# Nanobody mutants against a CENP-V/GFA domain protein

The target was a CENP-V/GFA domain-containing protein from Devosiaceae.

Target sequence: MPTLSLDETANCACGAVSLRIEGPVLSMLVCSCLDCRKATGTGHSAVILMSTDAVEISGDVKGHTRKAASGSEITRNFCPECGTPLFARTARAPLLALIPAGLFDNPDWFAPRQAIFSRTHLQWDTLNEALPQYDTYRDTGGF

Starting nanobody, numbered sequentially along the chain: QVQLVESGGGLVQPGRSLRLSCAASGYTIRNYDVAWYRQAPGKQRELVASIITLVGTNYADSVKGRFTISRDNGKNTVYLQMNSLKPEDTAVYYCNVGYSNYWGQGTQVTVSS

Structure prediction before any mutation:
Amino acid sequence: MPTLSLDETANCACGAVSLRIEGPVLSMLVCSCLDCRKATGTGHSAVILMSTDAVEISGDVKGHTRKAASGSEITRNFCPECGTPLFARTARAPLLALIPAGLFDNPDWFAPRQAIFSRTHLQWDTLNEALPQYDTYRDTGGF
Amino acid sequence: QVQLVESGGGLVQPGRSLRLSCAASGYTIRNYDVAWYRQAPGKQRELVASIITLVGTNYADSVKGRFTISRDNGKNTVYLQMNSLKPEDTAVYYCNVGYSNYWGQGTQVTVSS
């Protein structure tokens, strides 16, 4: 196949919410913007992009919506029982979902080709040095 | 049948231009990351240019200002416009859609006086 397609299932930490992804991976991103650092509590986010049609949720999720630095609203959904982040949606691309790669037990398929927003990259946050680094003017504190 | 086909390569003199095409069939490339890579003899395959969904376009330093990646979703095709070609640009050029391990035959670009 000329594209990567996944069929993977993950649970939040407490088991109350299950997320299944089935379909093609549109993008893989490592982002060091401030919004992504606050959303993850670490130096960067690591997400895949898929169509919302490729994502199936079982269980109750809670969303929090804020305006990203891009000016678009982003909604980050998490398990209300344990706080595990599950997926995000941006108003800028309403048919796409952003899914943390670390949500899955064995995300060996996660192979981003570049890191973005390196202008806010933290010195202690070591990224793979072979990844091309980009400084994009979509200063996106997010998506 | 699902395919990616690169074309548009050739032998050109330094300073000339070529336009590479990558036509997809059997699926739509809309919303996928797309990229051009190249591989010269004895060298590793390197990223030349990409369009990253929600982010924008990116270029290797060696081609910035000379090469332009674009796509036409209506034609399901990715392009690489290569201006001011140099002998160092000689390589087989490959396109890639998404994050597949699939690599086609590529298209040869040779820049020689």

All structures and effects below were computed, and none was confirmed by experiment.

## p.Tyr32Gly + p.Asp33Thr

These CDR1 mutations were predicted to be very harmful. In the starting design, Tyr32 lay against target Thr3, Pro24 and Leu26, while Asp33 hydrogen-bonded to target Ser27 and paired backbones with Leu26. The mutant could not be placed reliably, perhaps because it had lost both a broad ring and a carboxylate.

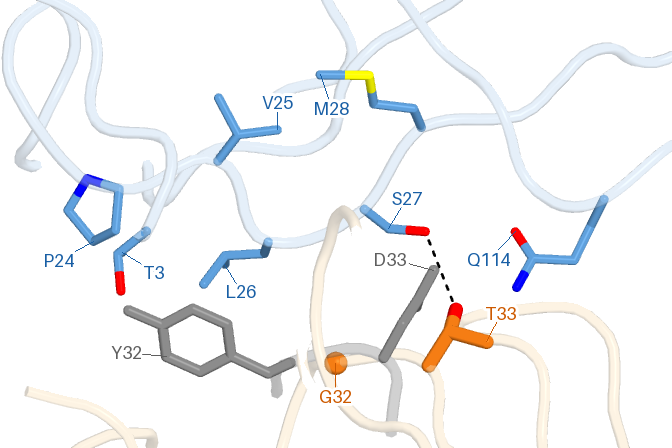
p.Tyr32Gly + p.Asp33Thr near target Thr3, Pro24, Leu26 and Ser27, with old side chains gray, new ones orange and target residues blue. These views use one predicted model apiece and draw its polar contacts as dashes; a bond that most other predictions lack is treated as absent in the text.

## p.Tyr32Gly + p.Tyr59Phe + p.Val97Leu

This mutant, too, was predicted to be severely harmful. Gly32 only grazed target Leu26, and binder Val2 and Tyr27 lost their hold on the target's N-terminus. Positions 59 and 97 made marginal contact before and after, so the missing ring at 32 was the likeliest cause.

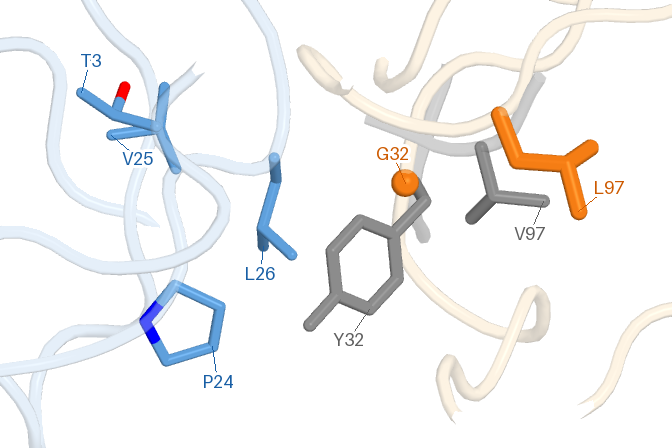
p.Tyr32Gly and p.Val97Leu, shown with target Thr3, Pro24, Val25 and Leu26.

## p.Asp33Ser + p.Ser50Arg + p.Asn58Arg

The prediction was strongly harmful, and no dependable pose emerged. Serine shortened the side chain that had reached target Ser27. In CDR2, long cationic arginines replaced Ser50, which had brushed target Gln114, and Asn58, which had rested on target Tyr134. Crowding or the loss of Asp33 could have been responsible.

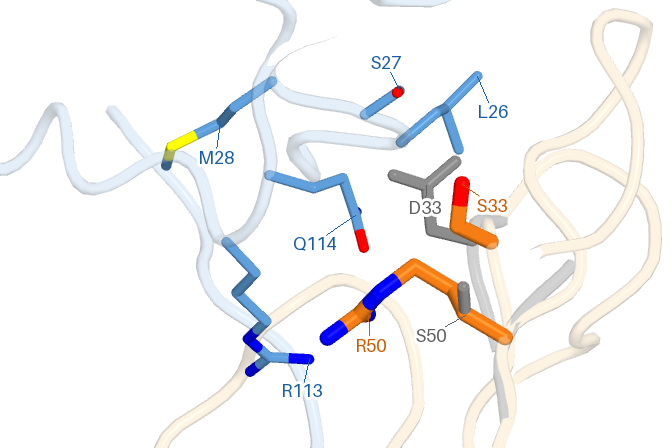
p.Asp33Ser and p.Ser50Arg, laid onto the earlier design's pose near target Ser27, Arg113 and Gln114.

## p.Asn31Tyr + p.Thr53Phe + p.Val55Ile

Three larger side chains were together predicted to be harmful. Tyr31 made little contact, and Ile55 met target Leu29 and Ile116 just as valine had. Phe53 kept target Leu49 and added Leu96, but its binder neighbor Leu54 lost Leu49 and a backbone hydrogen bond to target Arg92. The extra bulk may have disturbed the fit of CDR2.

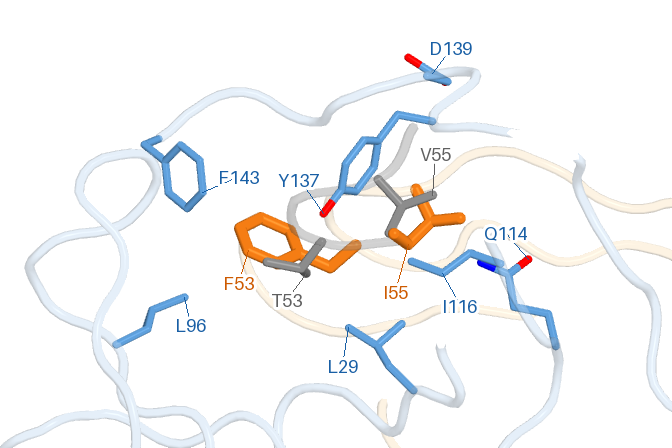
p.Thr53Phe and p.Val55Ile among target Leu29, Leu96, Ile116 and Phe143.

## p.Asp33Met + p.Ser100Asp

This pair was predicted to be highly harmful and left the binding mode uncertain. Methionine could not reproduce a carboxylate's hydrogen bonding to target Ser27. In CDR3, Ser100 had bonded to the backbone of target Met1 and Pro2, and aspartate lacked its donor hydroxyl. Either loss could have mattered.

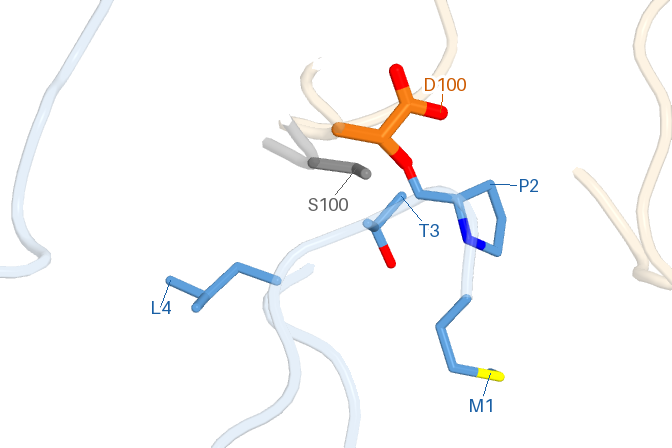
p.Ser100Asp beside target Met1, Pro2, Thr3 and Leu4.

## p.Ser50Ala + p.Tyr102Lys

These mutations were predicted to be harmless, though no improvement. Ala50 gave up a faint contact with target Gln114, and Lys102 lost the tyrosine's packing on target Pro2. Neither original side chain appeared essential here, and the starting design remained the current lead.

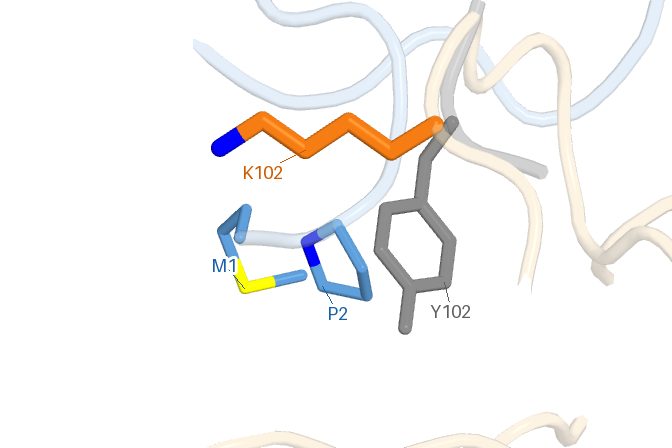
p.Tyr102Lys near target Met1 and Pro2.

## p.Asn58Val + p.Ser100Asn

This mutant was predicted to be helpful and became the current lead. Val58 still lay on target Tyr134, offering the ring a nonpolar surface in place of an amide. Asn100 kept the hydrogen bond to the backbone of target Pro2 but lost the one to Met1. Binder Tyr99 gained backbone hydrogen bonds to target Thr3 and Leu4. The gain could not be assigned to either mutation alone.

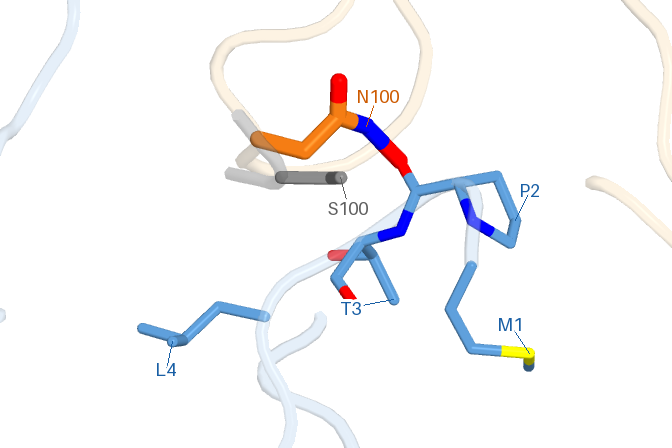
p.Ser100Asn alongside target Met1, Pro2, Thr3 and Leu4.

## p.Tyr27Met + p.Ile52Leu

The predicted effect was harmless, and the current lead stood. Met27 in CDR1 lost the ring's contact with target Pro2. Leu52 in CDR2 kept target Leu29 and Gln114 but no longer reached Ile116. New packing, by binder Leu54 on target Thr90 and binder Asn100 on target Met1, may have compensated.

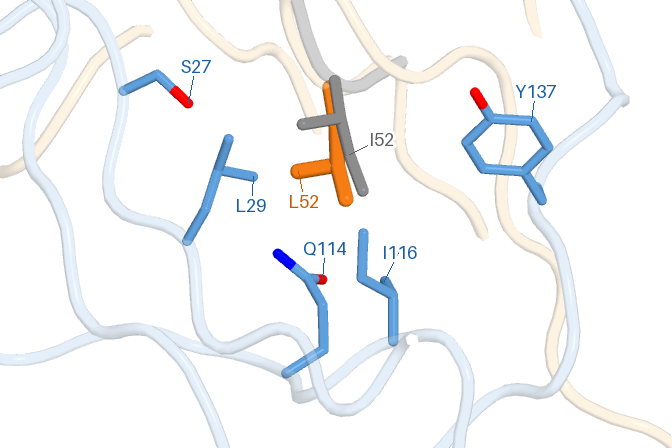
p.Ile52Leu with target Leu29, Gln114 and Ile116.

## p.Asn31Gly + p.Thr53Val + p.Asn100Ser

Predicted to be helpful, these mutations were all carried into a new lead. Val53 exchanged threonine's hydroxyl for a methyl, kept target Leu49 and added Ser27. That plausibly suited a hydrophobic neighbor without the bulk of phenylalanine. Gly31 gave up packing on target Leu96, while binder Tyr32 gained target Val25. The restored Ser100 still bonded to the backbone of target Pro2. Individual contributions remained unresolved.

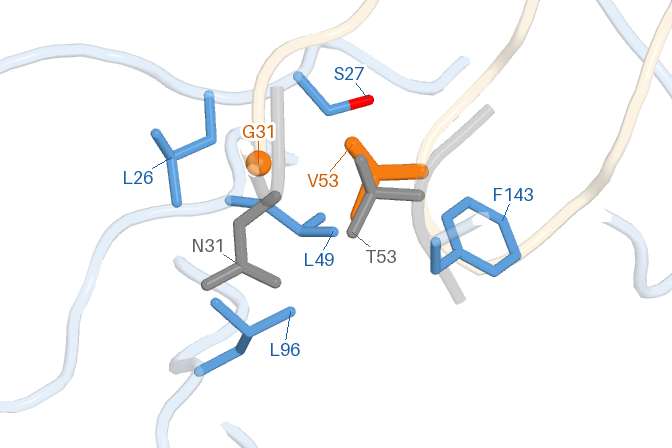
p.Asn31Gly and p.Thr53Val near target Leu26, Ser27, Leu49 and Leu96.

## p.Tyr27Asp + p.Tyr99Glu

This combination was predicted to be very harmful. Tyr99 had packed against target Ser27, Met28 and Arg113, hydrogen-bonding to Arg113 and the Met28 backbone. Glu99 kept the Met28 contacts and formed a salt bridge with Arg113, but lost the ring's wider packing. Binder Ala35 and Leu47 also came away from Arg113. Asp27 lost target Pro2, as Met27 had without penalty, which pointed toward position 99. An ion pair apparently could not replace the aromatic surface.

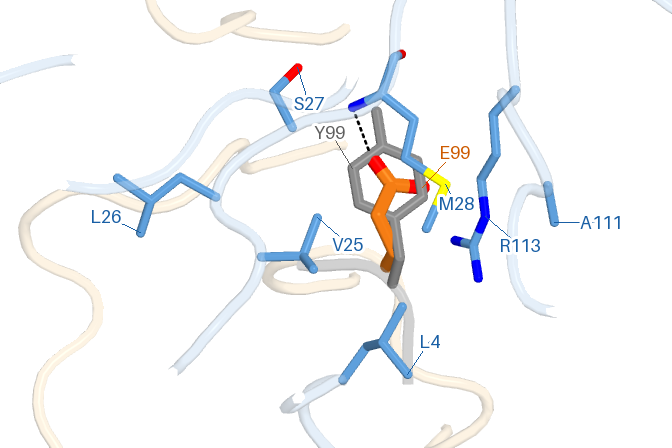
p.Tyr99Glu among target Ser27, Met28 and Arg113.

## p.Tyr59Lys + p.Tyr99Arg

A strongly harmful effect was predicted, with no trustworthy placement of the nanobody. Tyr59 had only skimmed target Tyr134, so suspicion again fell on the loss of the Tyr99 ring. Arginine there would also have brought a positive charge close to target Arg113.

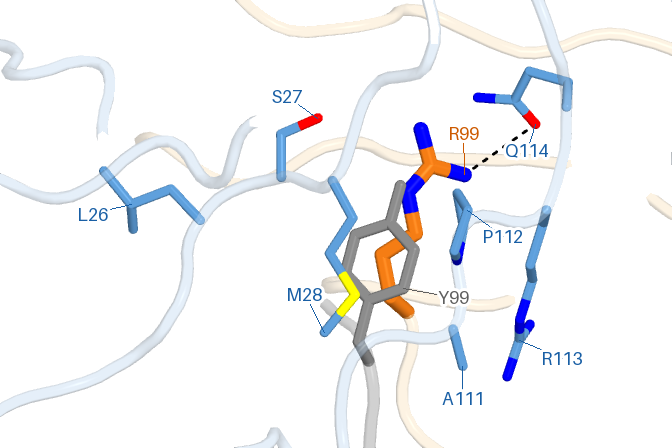
p.Tyr99Arg near target Ser27, Met28 and Arg113.

## p.Thr57Glu + p.Gly98Gln

The mutant was predicted to be severely harmful. Thr57 in CDR2 had hydrogen-bonded to target Asp139, whereas the like-charged glutamate made no lasting contact. Gln98 touched target Thr3 but lost glycine's backbone hydrogen bond to target Arg113, and binder Tyr99 lost its own bond to that arginine. Charge repulsion, a distorted CDR3 or both may have been at work.

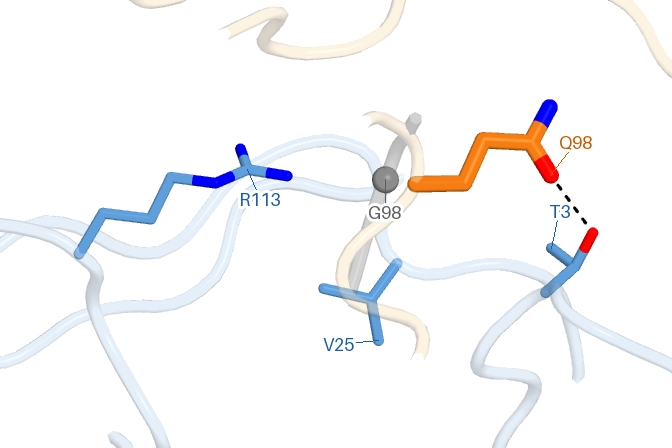
p.Gly98Gln with target Thr3, Val25 and Arg113.

## p.Asn96Ala + p.Tyr102Arg

These CDR3 mutations were predicted to be helpful, and the mutant took over as the current lead. Ala96 surrendered a hydrogen bond to target Arg113, and Arg102 only brushed target Met1, on which tyrosine had packed. Those losses did not explain the gain. Binder Tyr99, however, regained backbone pairing with target Leu4, so the loop may have settled more favorably.

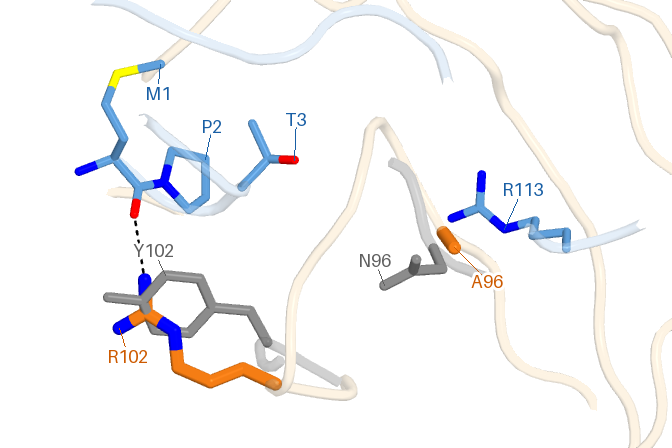
p.Asn96Ala + p.Tyr102Arg, shown with target Met1, Pro2, Thr3 and Arg113.

## p.Ser50Gly + p.Tyr99Asp

This pair was predicted to be highly harmful, and the pose became unreliable. In the current lead, Ser50 hydrogen-bonded to target Gln114, which a glycine side chain could not do. Aspartate was probably too small and polar to replace Tyr99 against target Ser27, Met28 and Arg113, despite complementing the arginine's charge.

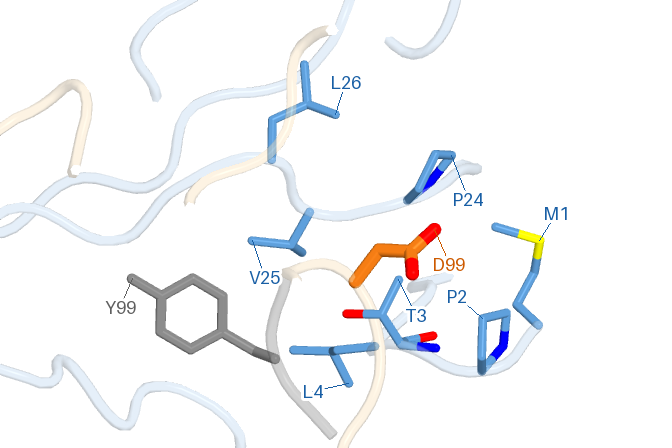
p.Tyr99Asp, laid onto the earlier design's pose near target Thr3, Leu4, Val25 and Leu26.

## p.Asn101Asp + p.Arg102Tyr

The changes were predicted to be harmless but brought no gain, so neither was kept. Position 101 made no lasting contact as either residue, and the restored Tyr102 lost arginine's faint touch on target Met1. This hinted that Ala96 had mattered more than Arg102 in the preceding improvement, although neither was tested alone.

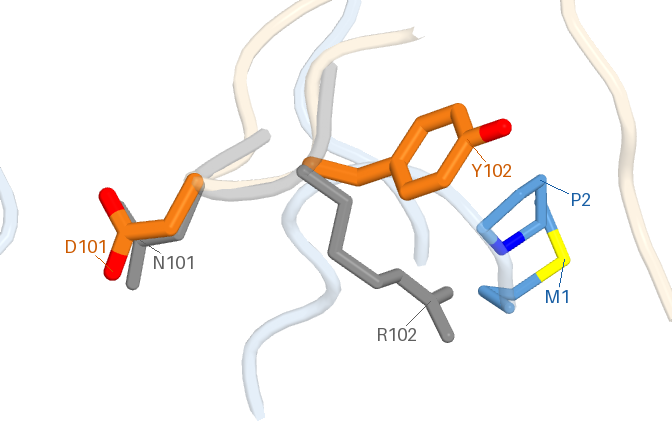
p.Asn101Asp + p.Arg102Tyr near target Met1 and Pro2.

## p.Tyr32Asp + p.Asp33Asn

These mutations were predicted to be very harmful, leaving no credible pose. Asp32 put a small charged group where the ring had covered target Thr3, Pro24, Val25 and Leu26. Asn33 preserved aspartate's shape beside target Ser27 but removed its charge. The cost of that subtler change could not be separated from the loss of the ring.

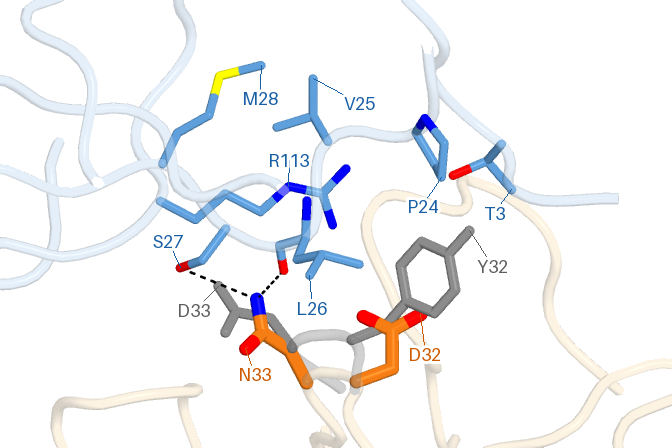
p.Tyr32Asp + p.Asp33Asn with target Thr3, Pro24, Val25, Leu26 and Ser27.

## The best design and what the target favored

The best design carried p.Asn31Gly + p.Thr53Val + p.Asn58Val + p.Asn96Ala + p.Tyr102Arg. It was predicted to be far better than the start, with a confidently modelled interface.

Final nanobody: QVQLVESGGGLVQPGRSLRLSCAASGYTIRGYDVAWYRQAPGKQRELVASIIVLVGTVYADSVKGRFTISRDNGKNTVYLQMNSLKPEDTAVYYCAVGYSNRWGQGTQVTVSS

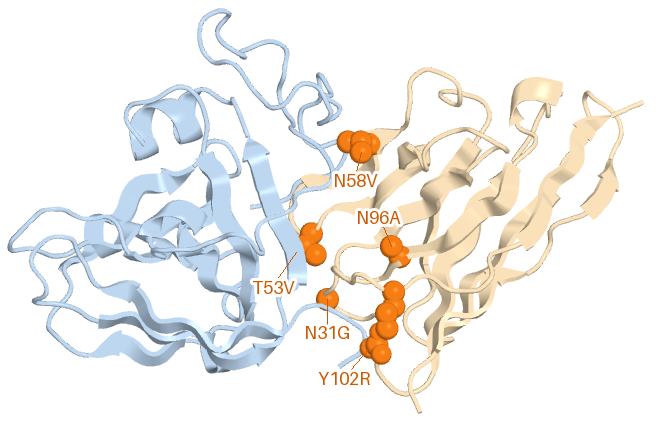
The whole final complex, with the target pale blue, the binder pale orange and side chains that differ from the start as orange spheres.

The predictions favored keeping two binder tyrosines: Tyr32 over target Thr3 and Pro24 to Leu26, and Tyr99 against target Ser27, Met28 and Arg113. They also favored Asp33 beside target Ser27 and Gly98 with its backbone bonded to target Arg113. Every mutant altering these positions fared much worse, although each carried other mutations too.

In CDR2, the predictions favored modest aliphatic side chains: Val53 and Leu54 at target Leu49, Val55 at target Leu29 and Ile116, and Val58 on target Tyr134. Binder position 100 accepted a small hydrogen-bond donor, serine or asparagine, facing the backbone of target Pro2. Position 96 did well as alanine, while positions 101 and 102 appeared tolerant.

The changes to avoid, by these predictions, were stripping the ring from binder position 32, trading Tyr99 for a charge of either sign, and replacing Asp33. Added bulk at positions 53 and 98 and an acid facing target Asp139 also looked unfavorable.